# Reshaping a minibinder for a PqqD family protein

The target is a PqqD family protein from Chloroflexota.

Target sequence: MTSAKRRPTEPRRQRNLADTRQSVERTRQAVREVQAGDDAELHLDPASELFFEFAGPLLLTARDQQEFSTAASIAEFVWMATFMDAATQALMLEEFIEETGLPDNMIPWLLDVYDELAARKAVLIGE

Starting binder sequence: MALSKKELESLLKEFLKKNGKLTEKAKELEKADTEEKKKLIRKMVRFWEENGLSIKEYVEKFGFQ

Predicted starting complex, target first:
Amino acid sequence: MTSAKRRPTEPRRQRNLADTRQSVERTRQAVREVQAGDDAELHLDPASELFFEFAGPLLLTARDQQEFSTAASIAEFVWMATFMDAATQALMLEEFIEETGLPDNMIPWLLDVYDELAARKAVLIGE
Amino acid sequence: MALSKKELESLLKEFLKKNGKLTEKAKELEKADTEEKKKLIRKMVRFWEENGLSIKEYVEKFGFQ
């Protein structure tokens, strides 16, 4: 009963690795265009650039400063959590859901975002 | 209404200046015990609620219809 007890740990619940690499590459292109435009003399340090590449799906959808701040904060949480071992990640996720008061029907959205960003981080820094 | 590339760059620079070195913060968090980890998360959520939309409001705009 290989399927019921321990299905291959959700290997395709999310996007596959190739989709993730493609998404990261598009974000990298957007960062390069920002750096090369009329701000060519300004550039992000490596850590800042990496965070932007990591968080691109959330940051690039922001329509105003408030949306950007919230998106960046969610991304910051995921960035920090995904440095931890699995038990610590579960603890941090539980605490985040509790503190934000996220409605139960929105938890699946958060988990999808978490998984997508975790996959992006793995592509960006290797894991 | 959408942010221009110039606005997006400016907001990112401001955010990272305020939030500093995220990798270094993660390394410090890794050393913290369980209660300190929880306190940090509460502090992060508090700061985000002071500066932006709550996560609930954000998800309602972009998530469920």

All structures and binding changes here are computed predictions, not measurements.

## Leu12→Met + Leu29→Tyr + Tyr58→Phe

Q: What does Leu12→Met + Leu29→Tyr + Tyr58→Phe in the binder do to binding?

A: Predicted binding is reduced, so the starting design remains the parent, the best design so far. Met12 keeps the target's Phe52 but loses Leu44 and Phe68, while Tyr29 and Phe58 retain their predecessors' partners. The binder also shifts, and no single replacement can be blamed.

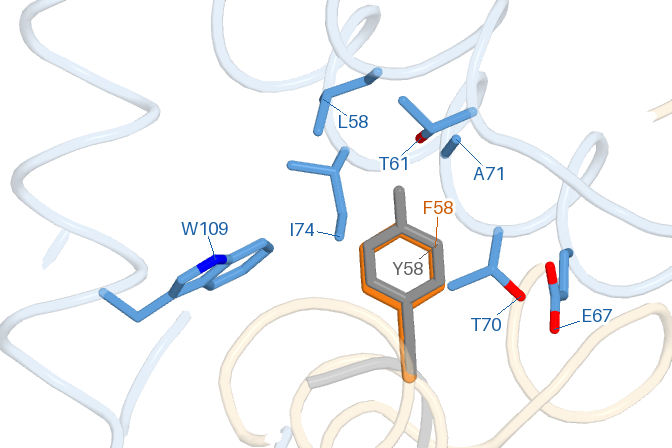
Tyr58→Phe, with the old side chain gray, the new one orange and target residues, including Thr70, Ile74 and Trp109, blue. Here and below, any dashes link polar atoms that lie close in one sampled model; a bond that most other predictions lack is treated as absent in the text.

## Thr34→Ile

Q: Does Thr34→Ile weaken binding?

A: Yes, the prediction is far weaker. The parent's Thr34, in helix 3, rests against the target's Leu91. Isoleucine might seem a natural partner for leucine, but the variant cannot be reliably placed on the target, so contacts offer no explanation.

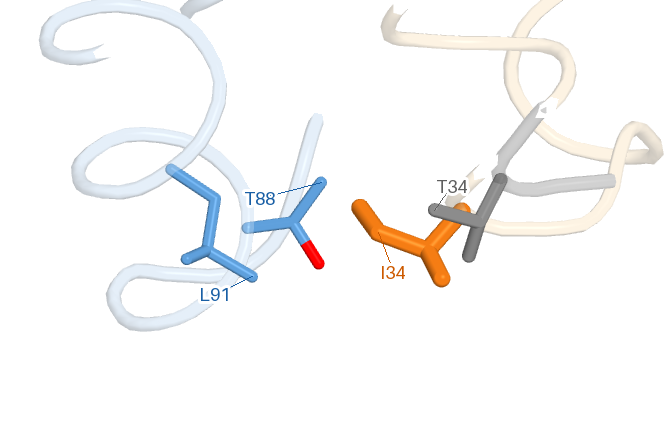
Thr34→Ile beside target Thr88 and Leu91.

## Ala2→Met + Lys38→Phe + Ile41→Val

Q: With Ala2→Met + Lys38→Phe + Ile41→Val, would the binder hold on more firmly?

A: No, it is predicted to hold far less firmly, with no dependable bound arrangement. In the parent, Ala2 has no steady partner, Lys38 lies along target Leu91 and Glu95, and Ile41 nestles among target Phe77, Met92, Glu95 and Phe96. Valine may underfill that hollow, and phenylalanine removes a positive charge beside an acid.

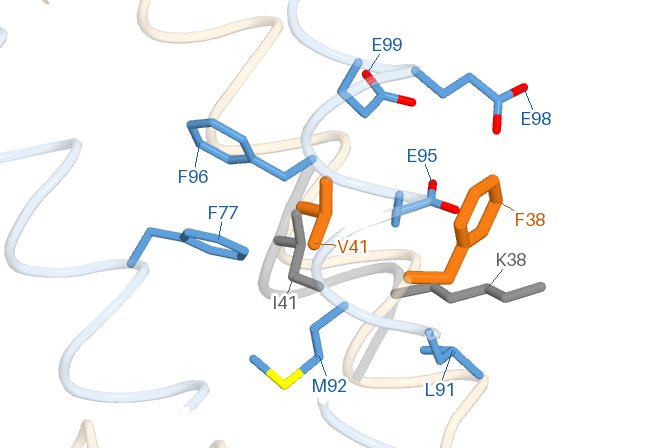
Lys38→Phe + Ile41→Val overlaid on the parent's pose, near target Leu91, Met92, Glu95 and Phe96.

## Leu8→Gln

Q: How does Leu8→Gln affect binding?

A: Modelled binding falls. Leu8, in the binder's helix 1, sits against the target's Phe52 and Phe68. Glutamine keeps Phe68 and hydrogen-bonds to the backbone of target Leu59, but loses Phe52. The new bond apparently does not repay putting a polar amide in an oily patch.

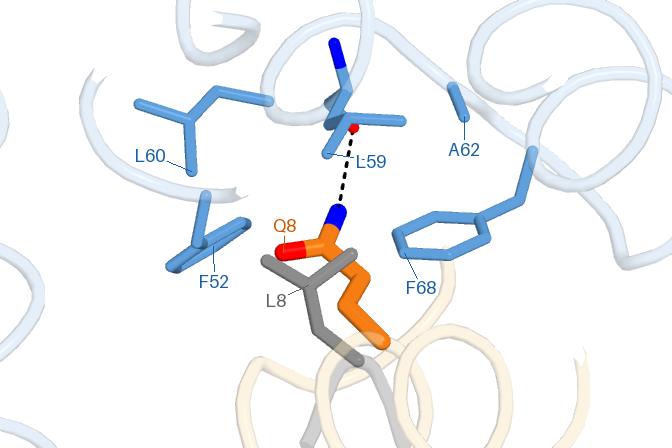
Leu8→Gln among target Phe52, Leu59 and Phe68.

## Glu9→Leu + Leu12→Thr

Q: Does Glu9→Leu + Leu12→Thr weaken binding?

A: No, it strengthens predicted binding, and this variant becomes the parent. Glu9 in helix 1 only grazes target Leu42, whereas Leu9 settles against Val31, Val34, Leu42, Leu44 and Phe52. The smaller Thr12 keeps target Phe52 and trades Leu44 and Phe68 for Ser48. Covering a hydrophobic patch with leucine is a plausible benefit, though neither replacement is tested alone.

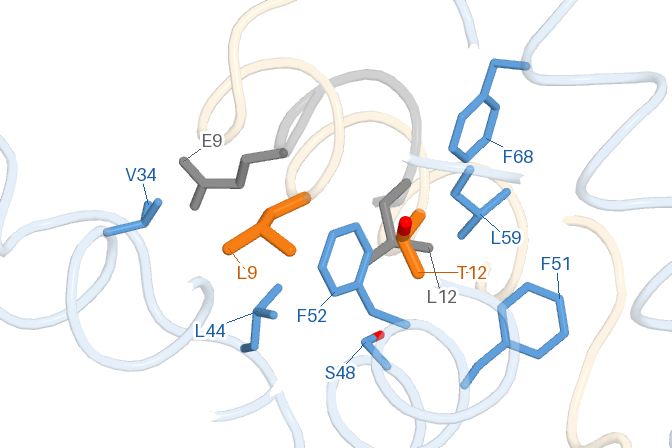
Glu9→Leu + Leu12→Thr with target Val34, Leu44, Ser48 and Phe52.

## Glu30→Ile + Val45→Glu

Q: Would Glu30→Ile + Val45→Glu give a firmer hold?

A: No, the computed hold is much looser, and the binder's placement becomes uncertain. The parent's Glu30 touches target Met84, and its Val45 meets target Phe96, Glu99 and Thr100. Glutamate at 45 would bring negative charge beside an aromatic ring and another acid, a likely but unisolated cost.

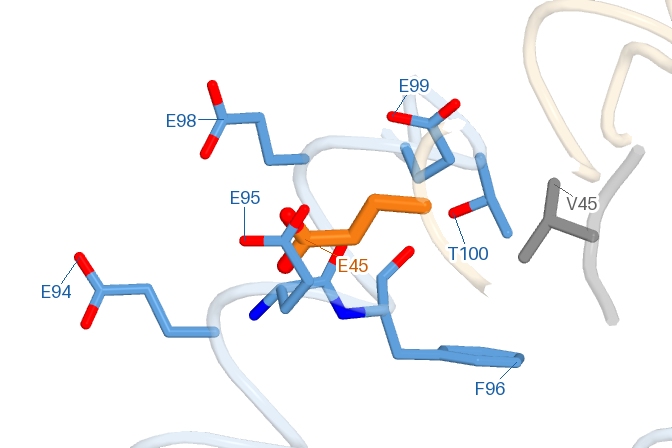
Val45→Glu overlaid on the parent's pose, near target Phe96, Glu99 and Thr100.

## Phe62→Asn

Q: What is the binding consequence of Phe62→Asn?

A: Predicted binding is enhanced, and Asn62 is carried forward. Phe62 in helix 4 leans on the target's Glu67, while asparagine only brushes Thr61, Arg63 and Glu67. Contact alone does not explain the gain, but a small amide may suit these polar surroundings better than a bulky ring.

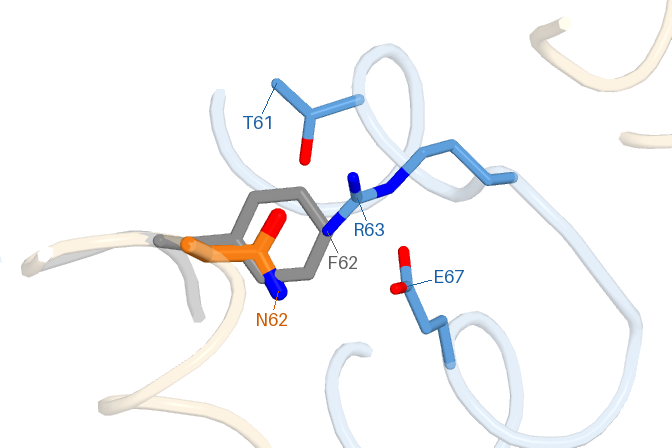
Phe62→Asn near target Thr61, Arg63 and Glu67.

## Phe15→Ile

Q: Is binding weakened by Phe15→Ile?

A: Yes, it is predicted to be. From helix 1, Phe15 spans the target's Phe51, Ala72, Ser73 and Glu76. Isoleucine touches Phe68 instead, and binder Lys25 loses its salt bridge to target Glu76. The shorter, branched side chain probably cannot cover the same surface.

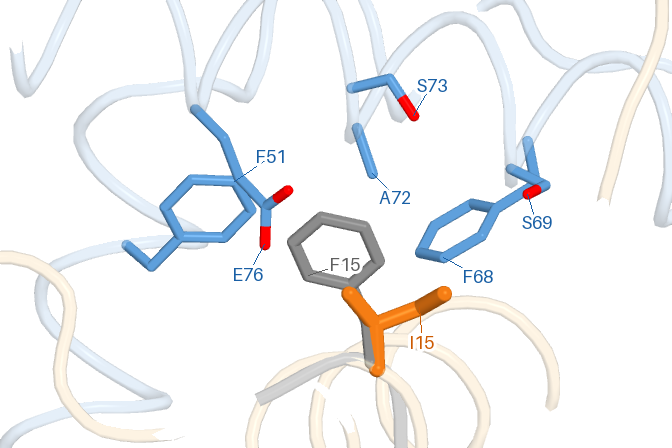
Phe15→Ile with target Phe51, Phe68, Ala72 and Glu76.

## Leu3→Phe + Leu9→His

Q: Would the binder grip more firmly with Leu3→Phe + Leu9→His?

A: No, the modelled grip is less firm. Phe3, in the opening loop, stays against target Ala62, Arg63 and Asp64 but loses a backbone hydrogen bond to Ala62. His9 keeps leucine's hydrophobic neighbours while being more polar. Either change could account for the decline.

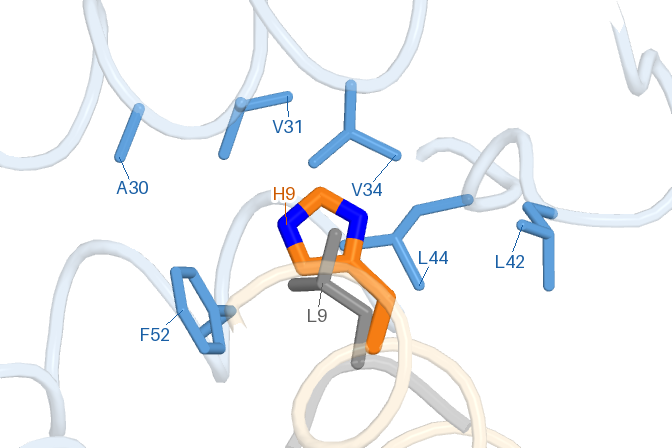
Leu9→His among target Val31, Val34, Leu44 and Phe52.

## Lys13→Gln

Q: What does Lys13→Gln mean for binding?

A: Computed binding improves, and Gln13 joins the parent. Lys13 in helix 1 touches target Leu44 and hydrogen-bonds to the backbone of His43. Glutamine keeps Leu44, adds Ser48 and bonds to the backbone of Asp45 instead, while binder Thr12 gains target Phe51. The shorter, neutral side chain seems to fit this target loop better.

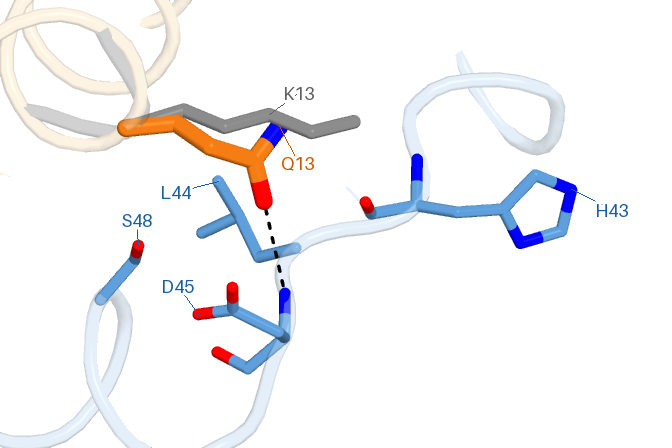
Lys13→Gln beside target His43, Leu44, Asp45 and Ser48.

## Arg42→Trp + Met44→Ala + Val59→Lys

Q: Does Arg42→Trp + Met44→Ala + Val59→Lys weaken binding?

A: Yes, predicted binding drops sharply. In helix 3, Trp42 forfeits arginine's salt bridge to target Glu95, and Ala44 no longer reaches target Met80. In helix 4, Lys59 loses target Leu102 and brings a charge to the nonpolar Met106 and Trp109. Each could contribute.

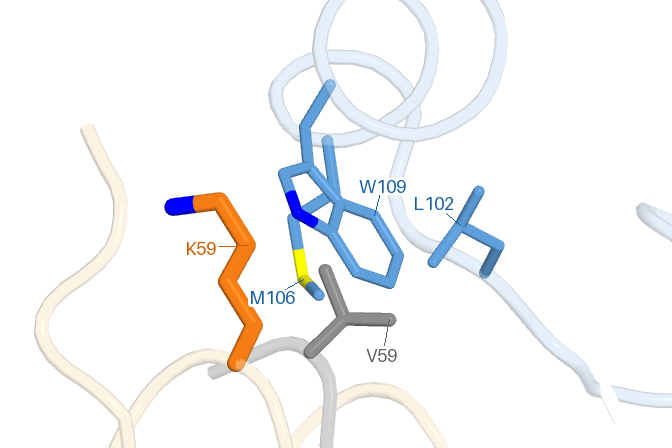
Val59→Lys with target Leu102, Met106 and Trp109.

## Phe15→Gln + Trp48→Leu

Q: Would Phe15→Gln + Trp48→Leu tighten the hold?

A: No, it is expected to loosen it. Gln15 hydrogen-bonds to target Ser73 and Glu76 but gives up Phe51. Leu48, in helix 3, keeps target Ser73 and Phe77 while losing Phe96 and tryptophan's hydrogen bond to Glu76. The new polar bonds seem a poor exchange for broad aromatic surfaces.

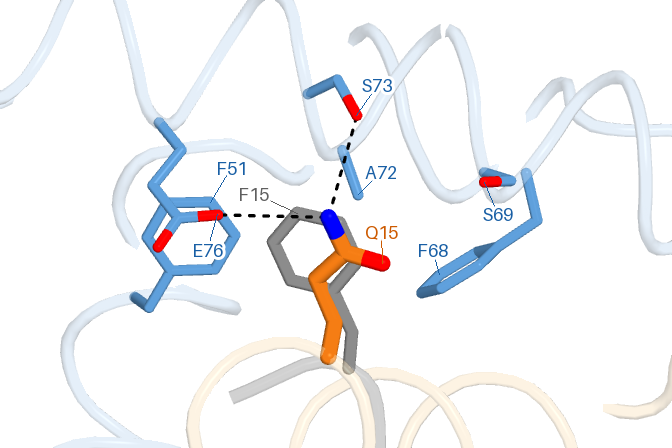
Phe15→Gln near target Phe51, Ser73 and Glu76.

## Val45→Ile

Q: How does binding respond to Val45→Ile?

A: It is predicted to decrease. Both side chains meet target Phe96, Glu99 and Thr100, but the binder's nearby Arg42 loses its close packing against target Glu95. The contacts say little more, though the extra carbon may crowd this part of helix 3.

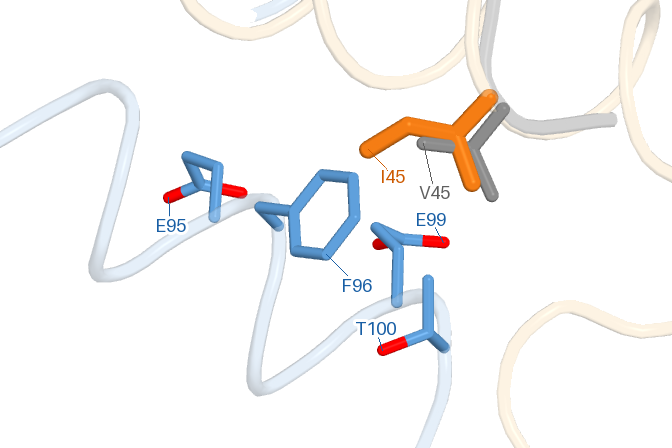
Val45→Ile with target Glu95, Phe96, Glu99 and Thr100.

## Lys38→His

Q: Does Lys38→His weaken binding?

A: Yes, modelled binding is much weaker. Histidine keeps target Glu95 but loses Leu91, which also slips away from binder Thr34 and Lys37. Lysine probably suits this spot because its long stem can cover a leucine while its charge complements nearby acids.

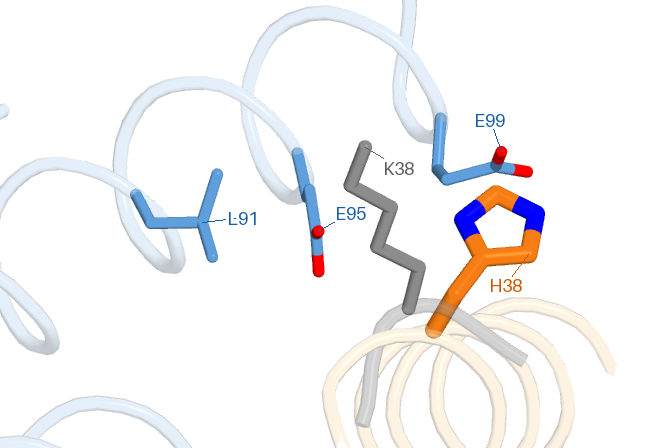
Lys38→His beside target Leu91, Glu95 and Glu99.

## Lys6→His + Asn19→Glu + Thr23→Asp

Q: Given Lys6→His + Asn19→Glu + Thr23→Asp, would the binder hold more firmly?

A: Yes, it is predicted to, and all three enter the parent. His6 keeps target Val34 and swaps a salt bridge with Asp39 for contact with Leu42. In helix 2, Asp23 hydrogen-bonds to target Trp79, which threonine hardly reaches. Glu19 presses close to target Glu76, normally an unfavorable pairing of like charges, so the gain may come despite it.

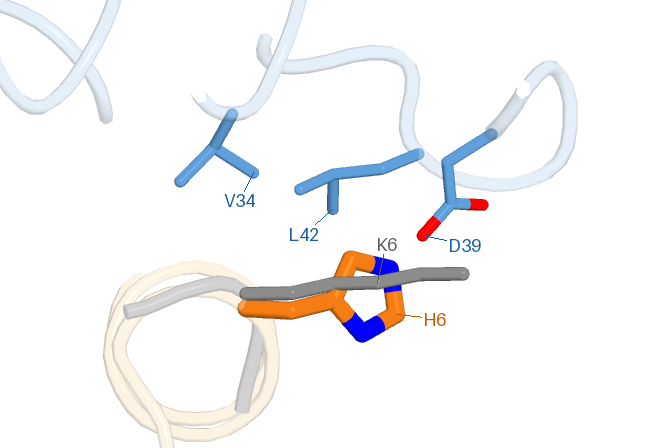
Lys6→His near target Val34, Asp39 and Leu42.

## Lys25→Ile + Arg46→Lys + Leu53→Thr

Q: What is the effect of Lys25→Ile + Arg46→Lys + Leu53→Thr?

A: Computed binding is greatly reduced. Ile25 loses target Met80 and the salt bridge to Glu76, while Lys46 loses arginine's bridge to target Glu99. Thr53, in a loop, retains the backbone hydrogen bond to target Thr70 but sheds Gln66 and Glu67. The broken charge pairs probably matter, although their share is unknown.

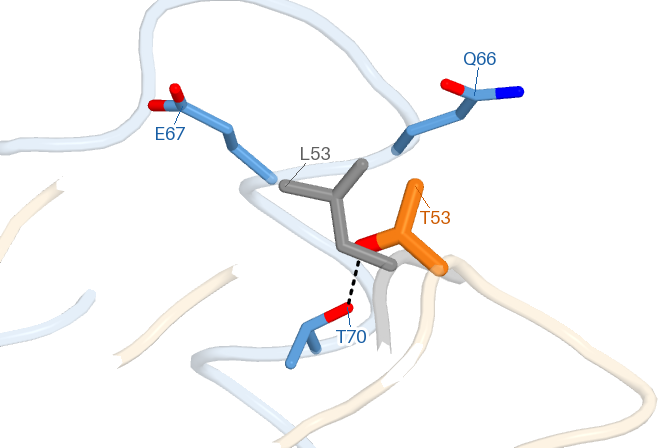
Leu53→Thr with target Gln66, Glu67 and Thr70.

## Lys37→His

Q: Does Lys37→His weaken binding?

A: Yes, by a large predicted margin. Lys37 in helix 3 lies along target Thr88 and Leu91. Histidine meets Met92 instead, and binder Leu29 loses that same methionine. The ring may disturb local packing, even though binder Ile41 gains contacts.

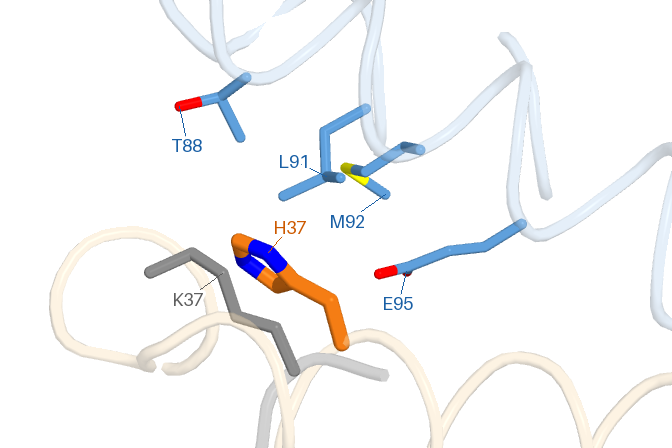
Lys37→His among target Thr88, Leu91 and Met92.

## What this target wants from a binder

The best design carries Lys6→His + Glu9→Leu + Leu12→Thr + Lys13→Gln + Asn19→Glu + Thr23→Asp + Phe62→Asn, and its predicted binding is far better than the starting design's.

Final binder sequence: MALSKHELLSLTQEFLKKEGKLDEKAKELEKADTEEKKKLIRKMVRFWEENGLSIKEYVEKNGFQ

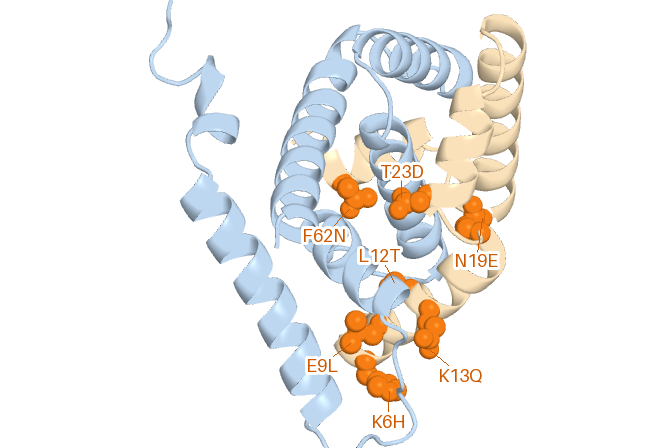
The final complex, with the target pale blue, the binder pale orange and side chains that differ from the start as orange spheres.

The predictions favor a hydrophobic face on binder helix 1, with leucines at 8 and 9 covering the target's nonpolar surface around Phe68 and Phe52, and an aromatic ring at 15 against target Phe51. They prefer neutral amides at 13 and 62, beside target loops, and each of these helps on its own.

Along helices 2 and 3, they favor long, positive side chains: binder Lys25, Arg42 and Arg46 pair with target Glu76, Glu95 and Glu99, while binder Lys37 and Lys38 join Thr34 over target Leu91. Valine fares best of the residues tried at 45. Support for those salt bridges, and for the binder's Leu9, Asp23, Ile41, Trp48 and Val59, comes only from combined replacements.

The predictions argue against glutamine at 8, isoleucine at 34 or 45, histidine at 37 or 38, and trading hydrophobic packing at 8 or 15 for hydrogen bonds.